# Interface edits in an antibody Fv modelled against a Hyella patelloides protein

The target was a putative transcriptional regulator from Hyella patelloides, possibly a single domain of it.

Target sequence: MTRKFMNKRKELGLTQRQVAEAVGVTVQTVSNWETGLYNPKLTLEQVDKLCQVLQSDIKEVKEMFVS

Starting Fv, with each chain numbered sequentially: VH: QVQLQESGPGLVKPSETLSLTCTVSGGSITGRFSSWGWIRQPPGKGLEWIGSIFYSGITFYNPSLKSRVTISVDTSKNQFSLKMNSMTAADTAVYYCARQQPLTPPGSGREITRAFDYWGQGTLVTVSS VL: QSALTQPPSVSGAPGQRVAISCTGSSANIGAGYKVHWYQQLPRTAPKLLIYGGSKRPSGVPDRFSGSQSGTSASLVITGLQPEDEADYFCQSQDGSLGAGVFGTGTKVTVL

Folding the sequences together gives this model.
């Protein structure tokens, strides 16, 4: 299962490591988000950082992880 | 129109710390989706990305330089800064600041990509005793 | 050493076509990262020339075009003019390095 999140990350020119460091998770966690193995389970502060680095509001970010 | 200007010393002694500031005018550093970058170019050579920062403090660093680089932002002065420790002759370069902006291609609607669309004039930093 | 390799120089007469390659790998261009191109005129800062692989910012003439496929990208200049004499750099992200990388740079000489 491939999620829209991977496409958005690549469009923005972000590596998995850059997203991981911005949000405060591991690179493997970001990889697992992209493969659909896990859904994000984040604090509100981490959601805010994810929205900023993906340059998207929360509604758009939620759509990136729809399974 | 956004303009960027680097400021700082042009001469640094070996082992000392470089400190540069980029002043942004004609626009706000607190732009929702902009990030602000430092890029360097040794004389007669290519470009090397050092790192980038969002106004919130989220930073990305070139892993090869990360151990000695700190980038920071001062939103009240509309500025961002570079500190690079342990300077050597190999760090002699023109240092540029630049804005990295999401760019939407005409007619695309939702396709966004990020490029360095505005650059400062650059400042030569020489590392010499 | 850069993960994106460009020829050191290319040359052409006014009106000719020149092409500049940007050769990457599966970790960068081949992973789907877009390529941007910058023009650096003598003694000036780089200027964004092509973004998102093939898009031109406002004010860039249509004789500059970009493309990317597989692990490589190309910048083409048609109708070469004397003011095109400059250094040209490609740029992309590299997933293996976790960083943005610039190409090695190409000097274009107009004969």
């Amino acid at each position: 299962m491939t999620r829209k999140f991977m496409n958005k990350r690549k469009e923005l020119g972000l590596t998995q490591r850059q997203v991981a460091e911005a949000v405060g998770v591991t690179v493997q966690t970001v990889s697992n988000w992209e493969t659909g193995l896990y859904n994000p389970k984040l604090t509100l502060e981490q959601v805010d950082k994810l929205c900023q680095v993906l340059q998207s509001d929360i509604k758009e970010v939620k759509e990136m992880f729809v399974s | 129109q956004v303009q960027l200007q680097e400021s700082g010393p042009g001469l640094v002694k070996p082992s000392e710390t470089l400190s540069l500031t980029c002043t942004v005018s004609g626009g706000s550093i607190t732009g929702r989706f902009s990030s602000w970058g430092w890029i360097r170019q040794p004389p007669g050579k290519g470009l090397e990305w050092i790192g980038s920062i969002f106004y919130s403090g989220i930073t990305f660093y070139n892993p090869s330089l990360k151990s000695r680089v700190t980038i920071s932002v001062d939103t009240s002065k509309n500025q961002f800064s570079l500190k690079m420790n342990s300077m050597t002759a190999a760090d002699t370069a023109v240092y540029y600041c630049a804005r990295q902006q999401p760019l939407t291609p005409p007619g695309s609607g939702r396709e966004i990509t990020r490029a360095f669309d505005y650059w400062g004039q650059g400042t030569l930093v020489t590392v010499s005793s | 050493q850069s993960a994106l390799t460009q020829p050191p120089s290319v040359s052409g007469a006014p009106g000719q076509r020149v092409a500049i390659s940007c050769t990457g790998s599966s970790a960068n261009i081949g992973a789907g990262y877009k390529v941007h191109w910058y023009q650096q005129l003598p003694r000036t800062a780089p200027k964004l020339l092509i973004y998102g692989g093939s898009k031109r910012p406002s004010g860039v003439p249509d004789r500059f075009s970009g493309s990317q496929s597989g692990t490589s990208a190309s910048l083409v200049i048609t109708g070469l003019q004397p003011e095109d004499e400059a250094d040209y750099f490609c740029q992309s992200q590299d997933g293996s390095l976790g960083a943005g990388v610039f190409g090695t740079g190409t000097k274009v000489t107009v004969l």

Binding was never measured, and all structures and outcomes described here are computational predictions.

## 1. Heavy Phe54Ser, heavy Ile112Gln and light Ala31Leu

Together, heavy Phe54Ser, heavy Ile112Gln and light Ala31Leu underperformed the starting design in silico. Phe54 in CDR-H2 had grazed target Gln52, Val53 and Gln55, Ile112 in CDR-H3 had packed against target Leu12, and the backbone of Ala31 in CDR-L1 had hydrogen-bonded to target Lys10. The variant could not be placed confidently on the target. Exchanging two hydrophobic side chains for polar ones may have been costly, but no single edit could be blamed. The starting design remained the running best.

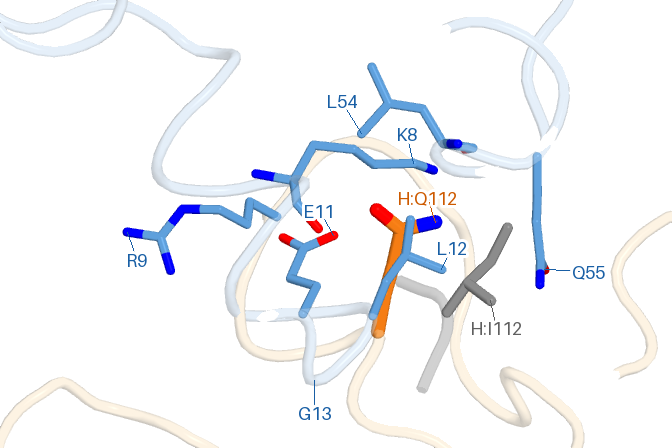
Heavy Ile112Gln near target Glu11, Leu12 and Gly13, with the variant overlaid on the earlier pose (old side chain gray, new orange, target residues blue). Here and below, any dashes link polar atoms that lie close in one sampled model; the text follows the consensus of the predictions, so the two can differ.

## 2. Heavy Arg32Glu

Heavy Arg32Glu, in CDR-H1, was predicted to be deleterious and was not kept. The arginine had made only marginal contact with target Asp57, and the glutamate variant yielded no reliable pose. Reversing the charge beside an acidic loop residue plausibly turned attraction into repulsion.

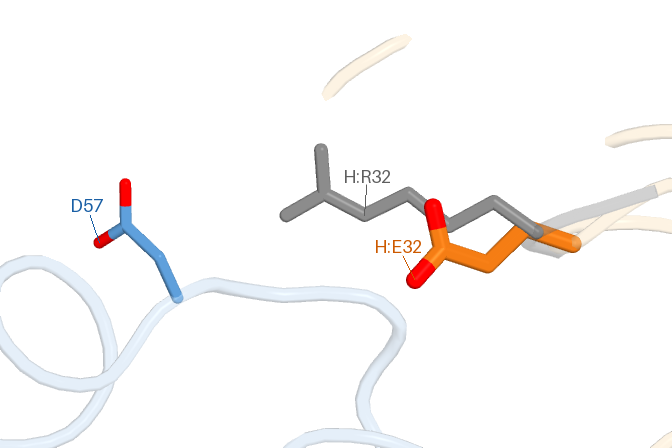
Heavy Arg32Glu beside target Asp57.

## 3. Heavy Phe54Pro and Ser56Asp

The CDR-H2 pair heavy Phe54Pro and Ser56Asp also underperformed in silico and was discarded. Ser56 had hydrogen-bonded to target Gln52, while Phe54 had lain loosely against the same region. The variant's placement was uncertain. Proline removes the ring and restricts the backbone, and aspartate brings a charge that is costly to bury, so either could have contributed.

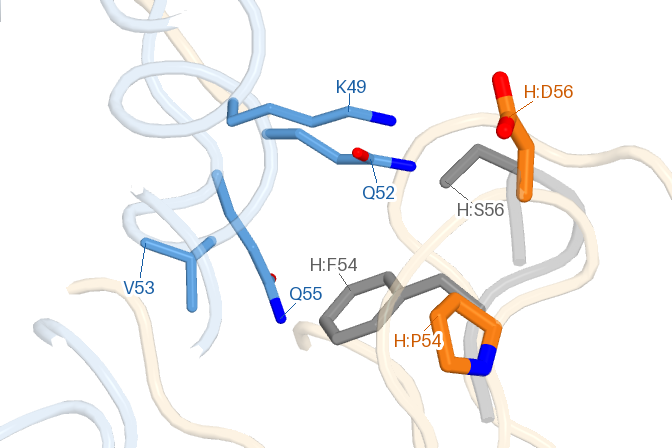
Heavy Phe54Pro and Ser56Asp with target Lys49, Gln52, Val53 and Gln55.

## 4. Light Gln93Thr

Light Gln93Thr, in CDR-L3, was predicted to be strongly beneficial and became the running best. Glutamine had simply rested against target Gly13, whereas threonine kept that packing and added a hydrogen bond to the glycine's backbone. Glycine leaves the main chain of this loop accessible, which probably suited a short side chain bearing a hydroxyl.

Elsewhere, heavy Phe54 settled onto target Val53 and Gln55. Heavy Ile58 lost contact with target Ala22, heavy Lys66 lost its salt bridge to target Glu21, and heavy Glu111 approached the like-charged target Glu11. The large gain thus accompanied a wider adjustment and may not have come from the new bond alone.

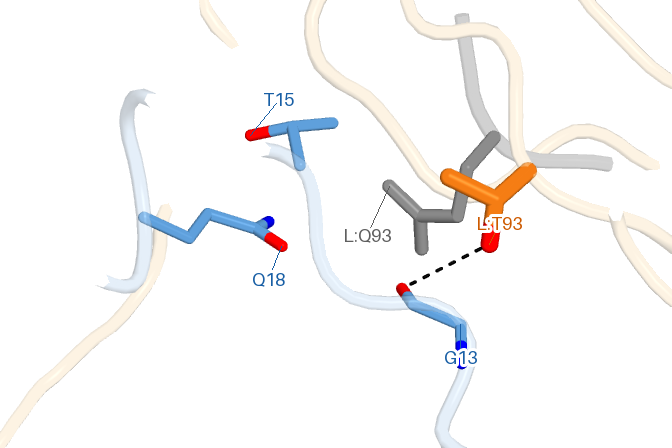
Light Gln93Thr with target Gly13, Thr15 and Gln18.

## 5. Heavy Phe60Val and light Gly98Thr

Combining heavy Phe60Val with light Gly98Thr was predicted to be severely damaging, and neither was retained. Phe60 in CDR-H2 had covered target Leu14, Gln18, Ala22 and Val53, while Gly98 in CDR-L3 had just reached target Thr15 and Gln18. No dependable pose emerged. Valine may have been too small for that largely hydrophobic patch, or threonine may have strained a loop that relied on glycine's flexibility.

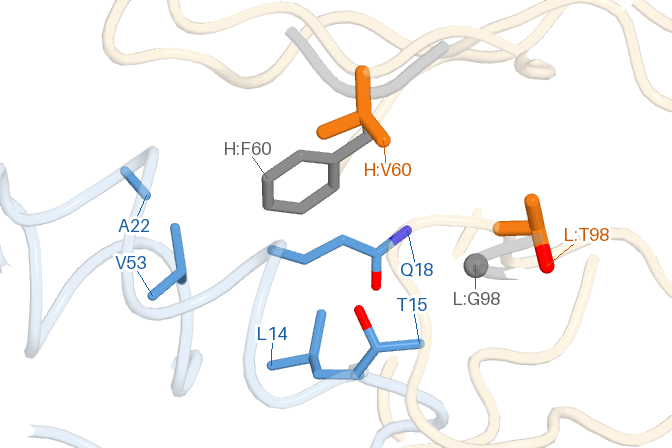
Heavy Phe60Val and light Gly98Thr, overlaid on the earlier pose, with target Leu14, Thr15, Gln18, Ala22 and Val53.

## 6. Heavy Gln100Arg, heavy Arg114Val and light Ser96Val

The variant carrying heavy Gln100Arg, heavy Arg114Val and light Ser96Val outperformed the running best in silico, and all three edits were carried forward. Within CDR-H3, Arg114 had packed on target Leu12 and Gln55 and hydrogen-bonded to the Leu12 backbone and to Gln55. Arg100 now bonded to both partners, from a position where glutamine had only skimmed Gln55, while Val114 kept the packing on Leu12.

This suggested a useful division of labour between a polar and a hydrophobic side chain, although the edits were not tested separately. Light position 96 made no persistent target contact as either serine or valine.

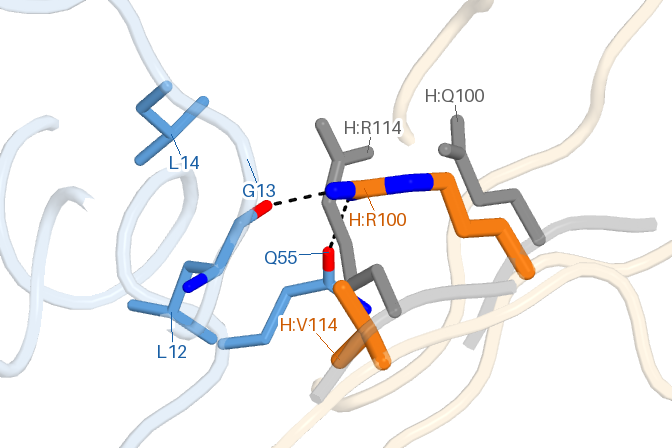
Heavy Gln100Arg and Arg114Val with target Leu12, Gly13, Leu14 and Gln55.

## 7. Heavy Phe54Ser

On its own, heavy Phe54Ser was predicted to be highly deleterious and was dropped. The phenylalanine had packed against target Gln52, Val53 and Gln55, whereas serine held no stable contact. Its neighbours suffered too: heavy Tyr55 lost its packing on target Gln52, heavy Ser56 its backbone bond to that residue, and heavy Ile58 its packing on target Val53. The ring therefore seemed to seat much of CDR-H2 against the end of this helix.

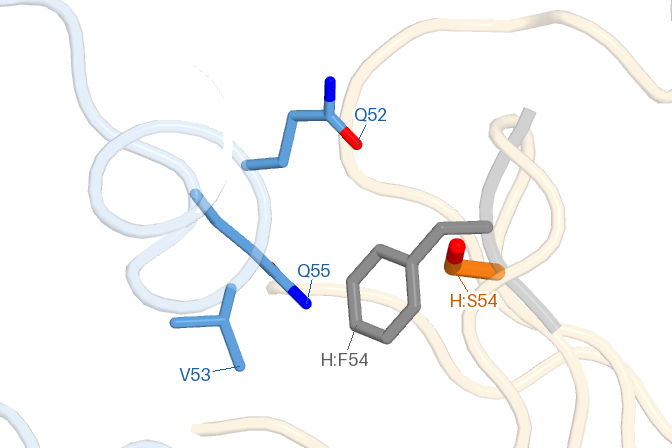
Heavy Phe54Ser with target Gln52, Val53 and Gln55.

## 8. Heavy Pro102Ile and light Lys34His

Heavy Pro102Ile with light Lys34His was predicted to be advantageous, and the pair entered the running best. Proline in CDR-H3 had scarcely met target Gln55, but isoleucine packed against both Gln55 and Leu12. In CDR-L1, histidine lay against target Glu11 as lysine had done.

Meanwhile, heavy Arg32 replaced heavy Phe33 in packing on target Gln55 and bonding to it through the backbone, and it gained a salt bridge to target Asp57. The added hydrophobic packing and this rearrangement were plausible sources of the gain, but the step isolated neither edit.

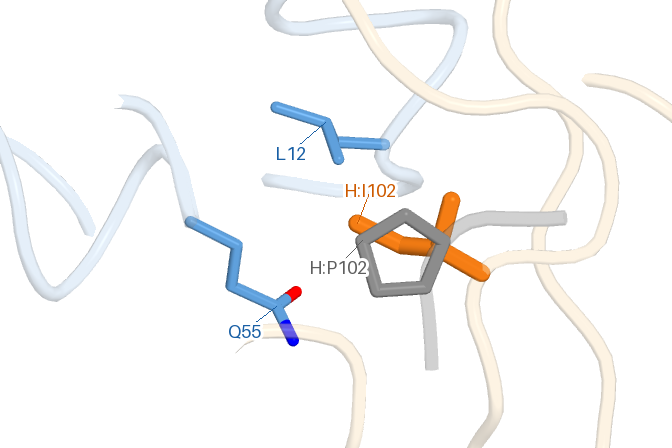
Heavy Pro102Ile with target Leu12 and Gln55.

## 9. Heavy Pro106Lys

Heavy Pro106Lys was predicted to be neutral and was not adopted. This CDR-H3 proline had brushed target Leu54, Gln55, Ser56 and Glu60, and lysine made no lasting contact. The position appeared peripheral, with the added positive charge finding no partner.

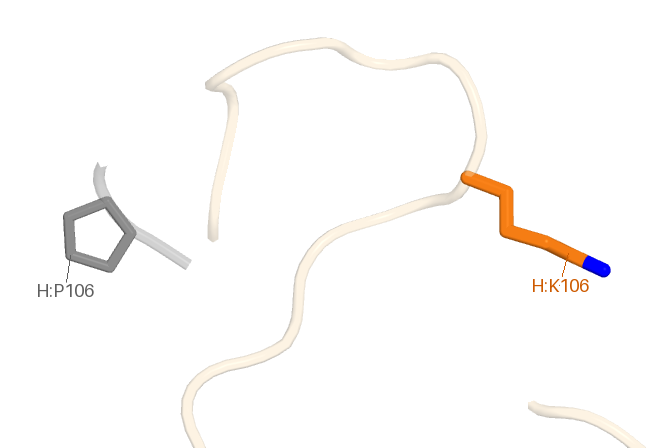
Heavy Pro106Lys, with the old binder overlaid on the new pose and no target residue near enough to draw.

## 10. Light His34Pro

Light His34Pro was tolerated in silico but offered no clear gain, so histidine stayed. Proline preserved the packing on target Glu11, and heavy Arg32 and Pro106 gained contact with target Ser56. Lysine, histidine and proline had all lain against Glu11, which suggested that this contact required no particular chemistry.

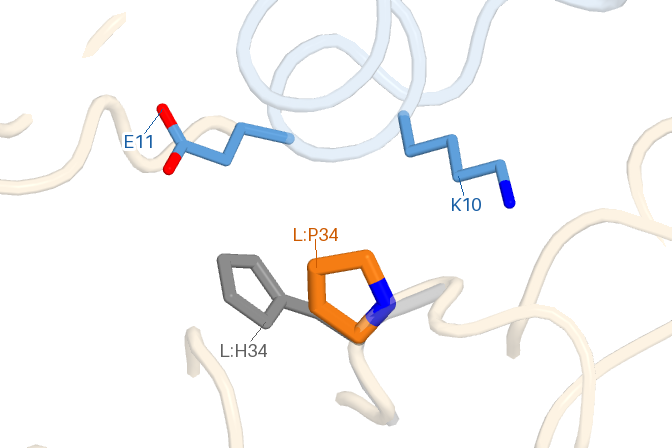
Light His34Pro with target Lys10 and Glu11.

## 11. Heavy Phe54Tyr

The prediction for heavy Phe54Tyr was also neutral, leaving phenylalanine in the running best. Tyrosine kept the packing on target Val53 and Gln55, extended it to Gln52 and hydrogen-bonded to the Val53 backbone. Set against the serine result, this implied that the aromatic ring was what mattered. The extra bond may merely have repaid the cost of taking a hydroxyl out of water.

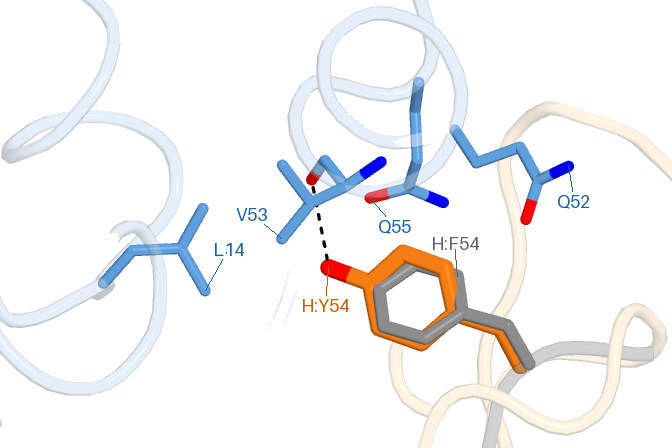
Heavy Phe54Tyr with target Leu14, Gln52, Val53 and Gln55.

## 12. Heavy Ser56Met, heavy Arg110His and light Gly98Leu

Heavy Ser56Met, heavy Arg110His and light Gly98Leu jointly underperformed in silico and were set aside. Methionine packed on target Gln52 but gave up serine's hydrogen bond to it. In CDR-H3, His110 lost the faint contact that arginine had made with target Lys8, while Leu98 only grazed target Thr15 and no longer reached Gln18. The missing bond or the loss of glycine's flexibility could have explained the decline.

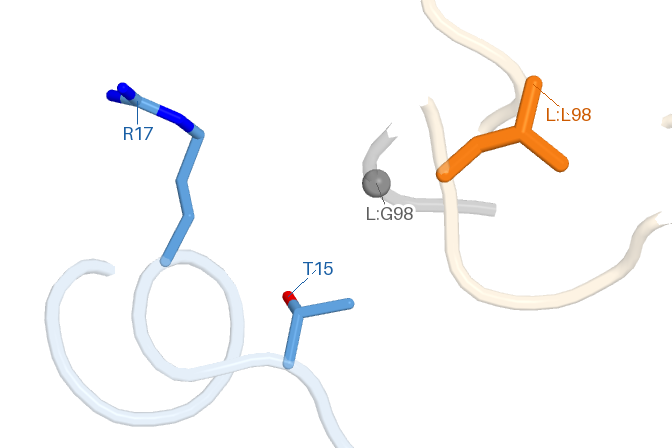
Light Gly98Leu with target Thr15 and Arg17.

## 13. Heavy Arg32Asn, heavy Phe54Thr and light Thr93His

A large deleterious effect was predicted for heavy Arg32Asn, heavy Phe54Thr and light Thr93His together, so the running best stood. Arg32 had engaged target Gln55 and formed salt bridges with Asp57 and Glu60, whereas asparagine lay against target Cys51 and Gln52. Thr54 hydrogen-bonded to Gln52 but lost the ring's packing on Val53 and Gln55. His93 preserved both the packing and the backbone bond at target Gly13.

Farther away, light Ala31 and Tyr33 lost their hydrogen bonds to target Lys10 and Arg9, respectively. The heavy-chain edits were the likelier causes, in keeping with steps 2 and 7.

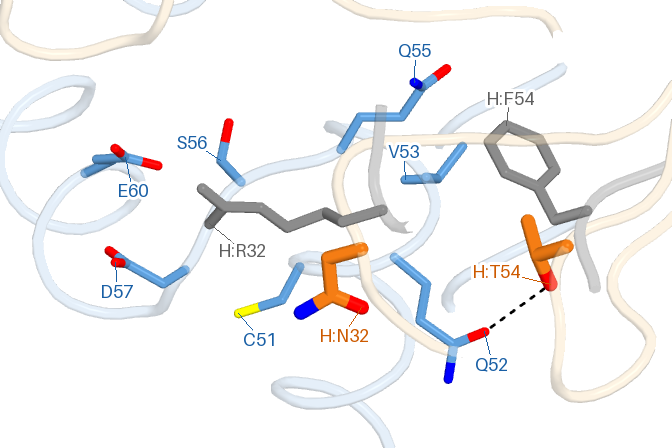
Heavy Arg32Asn and Phe54Thr with target Cys51, Gln52, Val53, Gln55, Asp57 and Glu60.

## 14. Light Gly95Arg

Light Gly95Arg, in CDR-L3, made no appreciable difference in silico and was not kept. Glycine and arginine both made only glancing contact with target Thr15, so this edge position seemed to have room for a long side chain without any use for it.

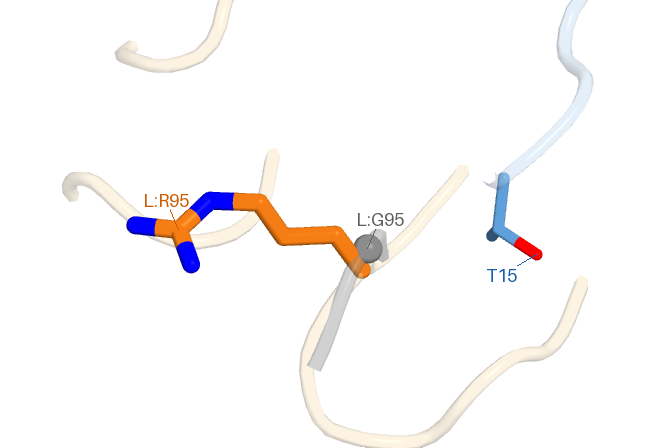
Light Gly95Arg beside target Thr15.

## 15. Heavy Phe33Trp, Ser56Arg and Phe60Ile

The combination of heavy Phe33Trp, Ser56Arg and Phe60Ile was predicted to be tolerated but did not displace the running best. Trp33, like phenylalanine, hardly engaged target Gln55. Arg56 formed a salt bridge with target Asp48, packed on Gln52 and bonded to it through the backbone. Ile60 kept contact with target Gln18 but lost Leu14 and Val53, and heavy Arg32 lost its salt bridge to target Asp57.

Gains and losses may have cancelled. A ring at heavy position 60 was evidently dispensable in this setting, which cautioned against attributing step 5 to its loss alone.

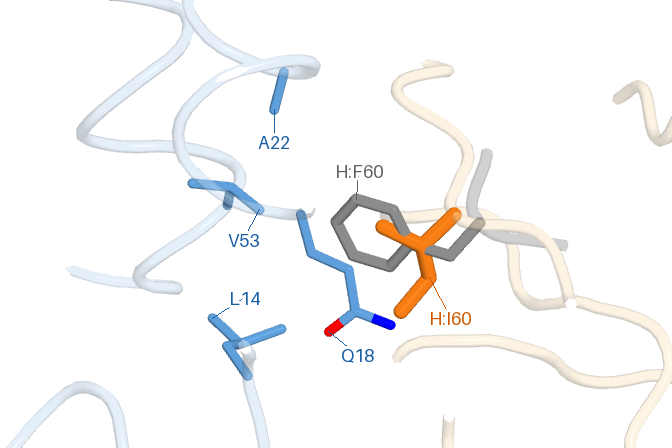
Heavy Phe60Ile with target Leu14, Gln18, Ala22 and Val53.

## The best design and the target's preferences

The design from step 8 was the best overall, far outperforming the start in silico with a confidently predicted interface. It carried heavy Gln100Arg, Pro102Ile and Arg114Val, and light Lys34His, Gln93Thr and Ser96Val.

Final sequence: VH: QVQLQESGPGLVKPSETLSLTCTVSGGSITGRFSSWGWIRQPPGKGLEWIGSIFYSGITFYNPSLKSRVTISVDTSKNQFSLKMNSMTAADTAVYYCARRQILTPPGSGREITVAFDYWGQGTLVTVSS VL: QSALTQPPSVSGAPGQRVAISCTGSSANIGAGYHVHWYQQLPRTAPKLLIYGGSKRPSGVPDRFSGSQSGTSASLVITGLQPEDEADYFCQSTDGVLGAGVFGTGTKVTVL

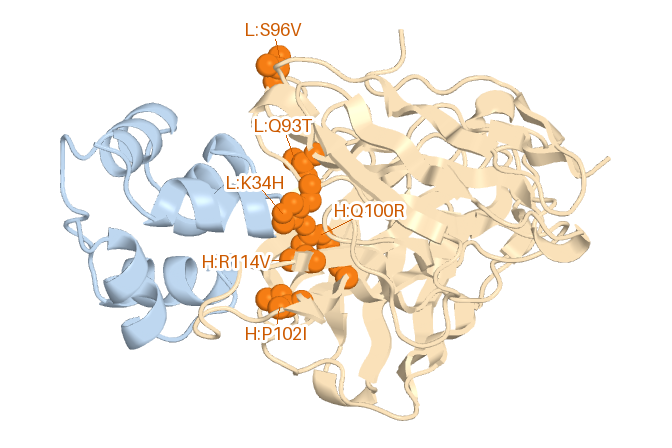
The final complex, with the target pale blue, the binder pale orange and side chains differing from the start shown as orange spheres.

The predictions favored a binder that gripped both the Leu12–Gly13 region and the Gln52–Gln55 region of the target. Around target Leu12 they favored branched hydrophobic residues at heavy 102, 112 and 114, with heavy Arg100 bonding to its backbone, although these were only changed in combinations. The clearest single-edit evidence supported threonine at light 93 against target Gly13, an aromatic ring at heavy 54 over target Val53 and Gln55, and arginine over glutamate at heavy 32 near target Asp57.

The favored interface also included a hydrogen bond from heavy 56 to target Gln52, hydrophobic packing by heavy Ile58 and Phe60, a salt bridge from heavy Lys66 to target Glu21, and light Ala31 and Tyr33 holding the region around target Lys10. The predictions argued against small polar residues at heavy 54, negative charge at heavy 32 and, less certainly, replacing light Gly98. Adding positive charge at the periphery, at heavy 106 or light 95, brought no predicted benefit.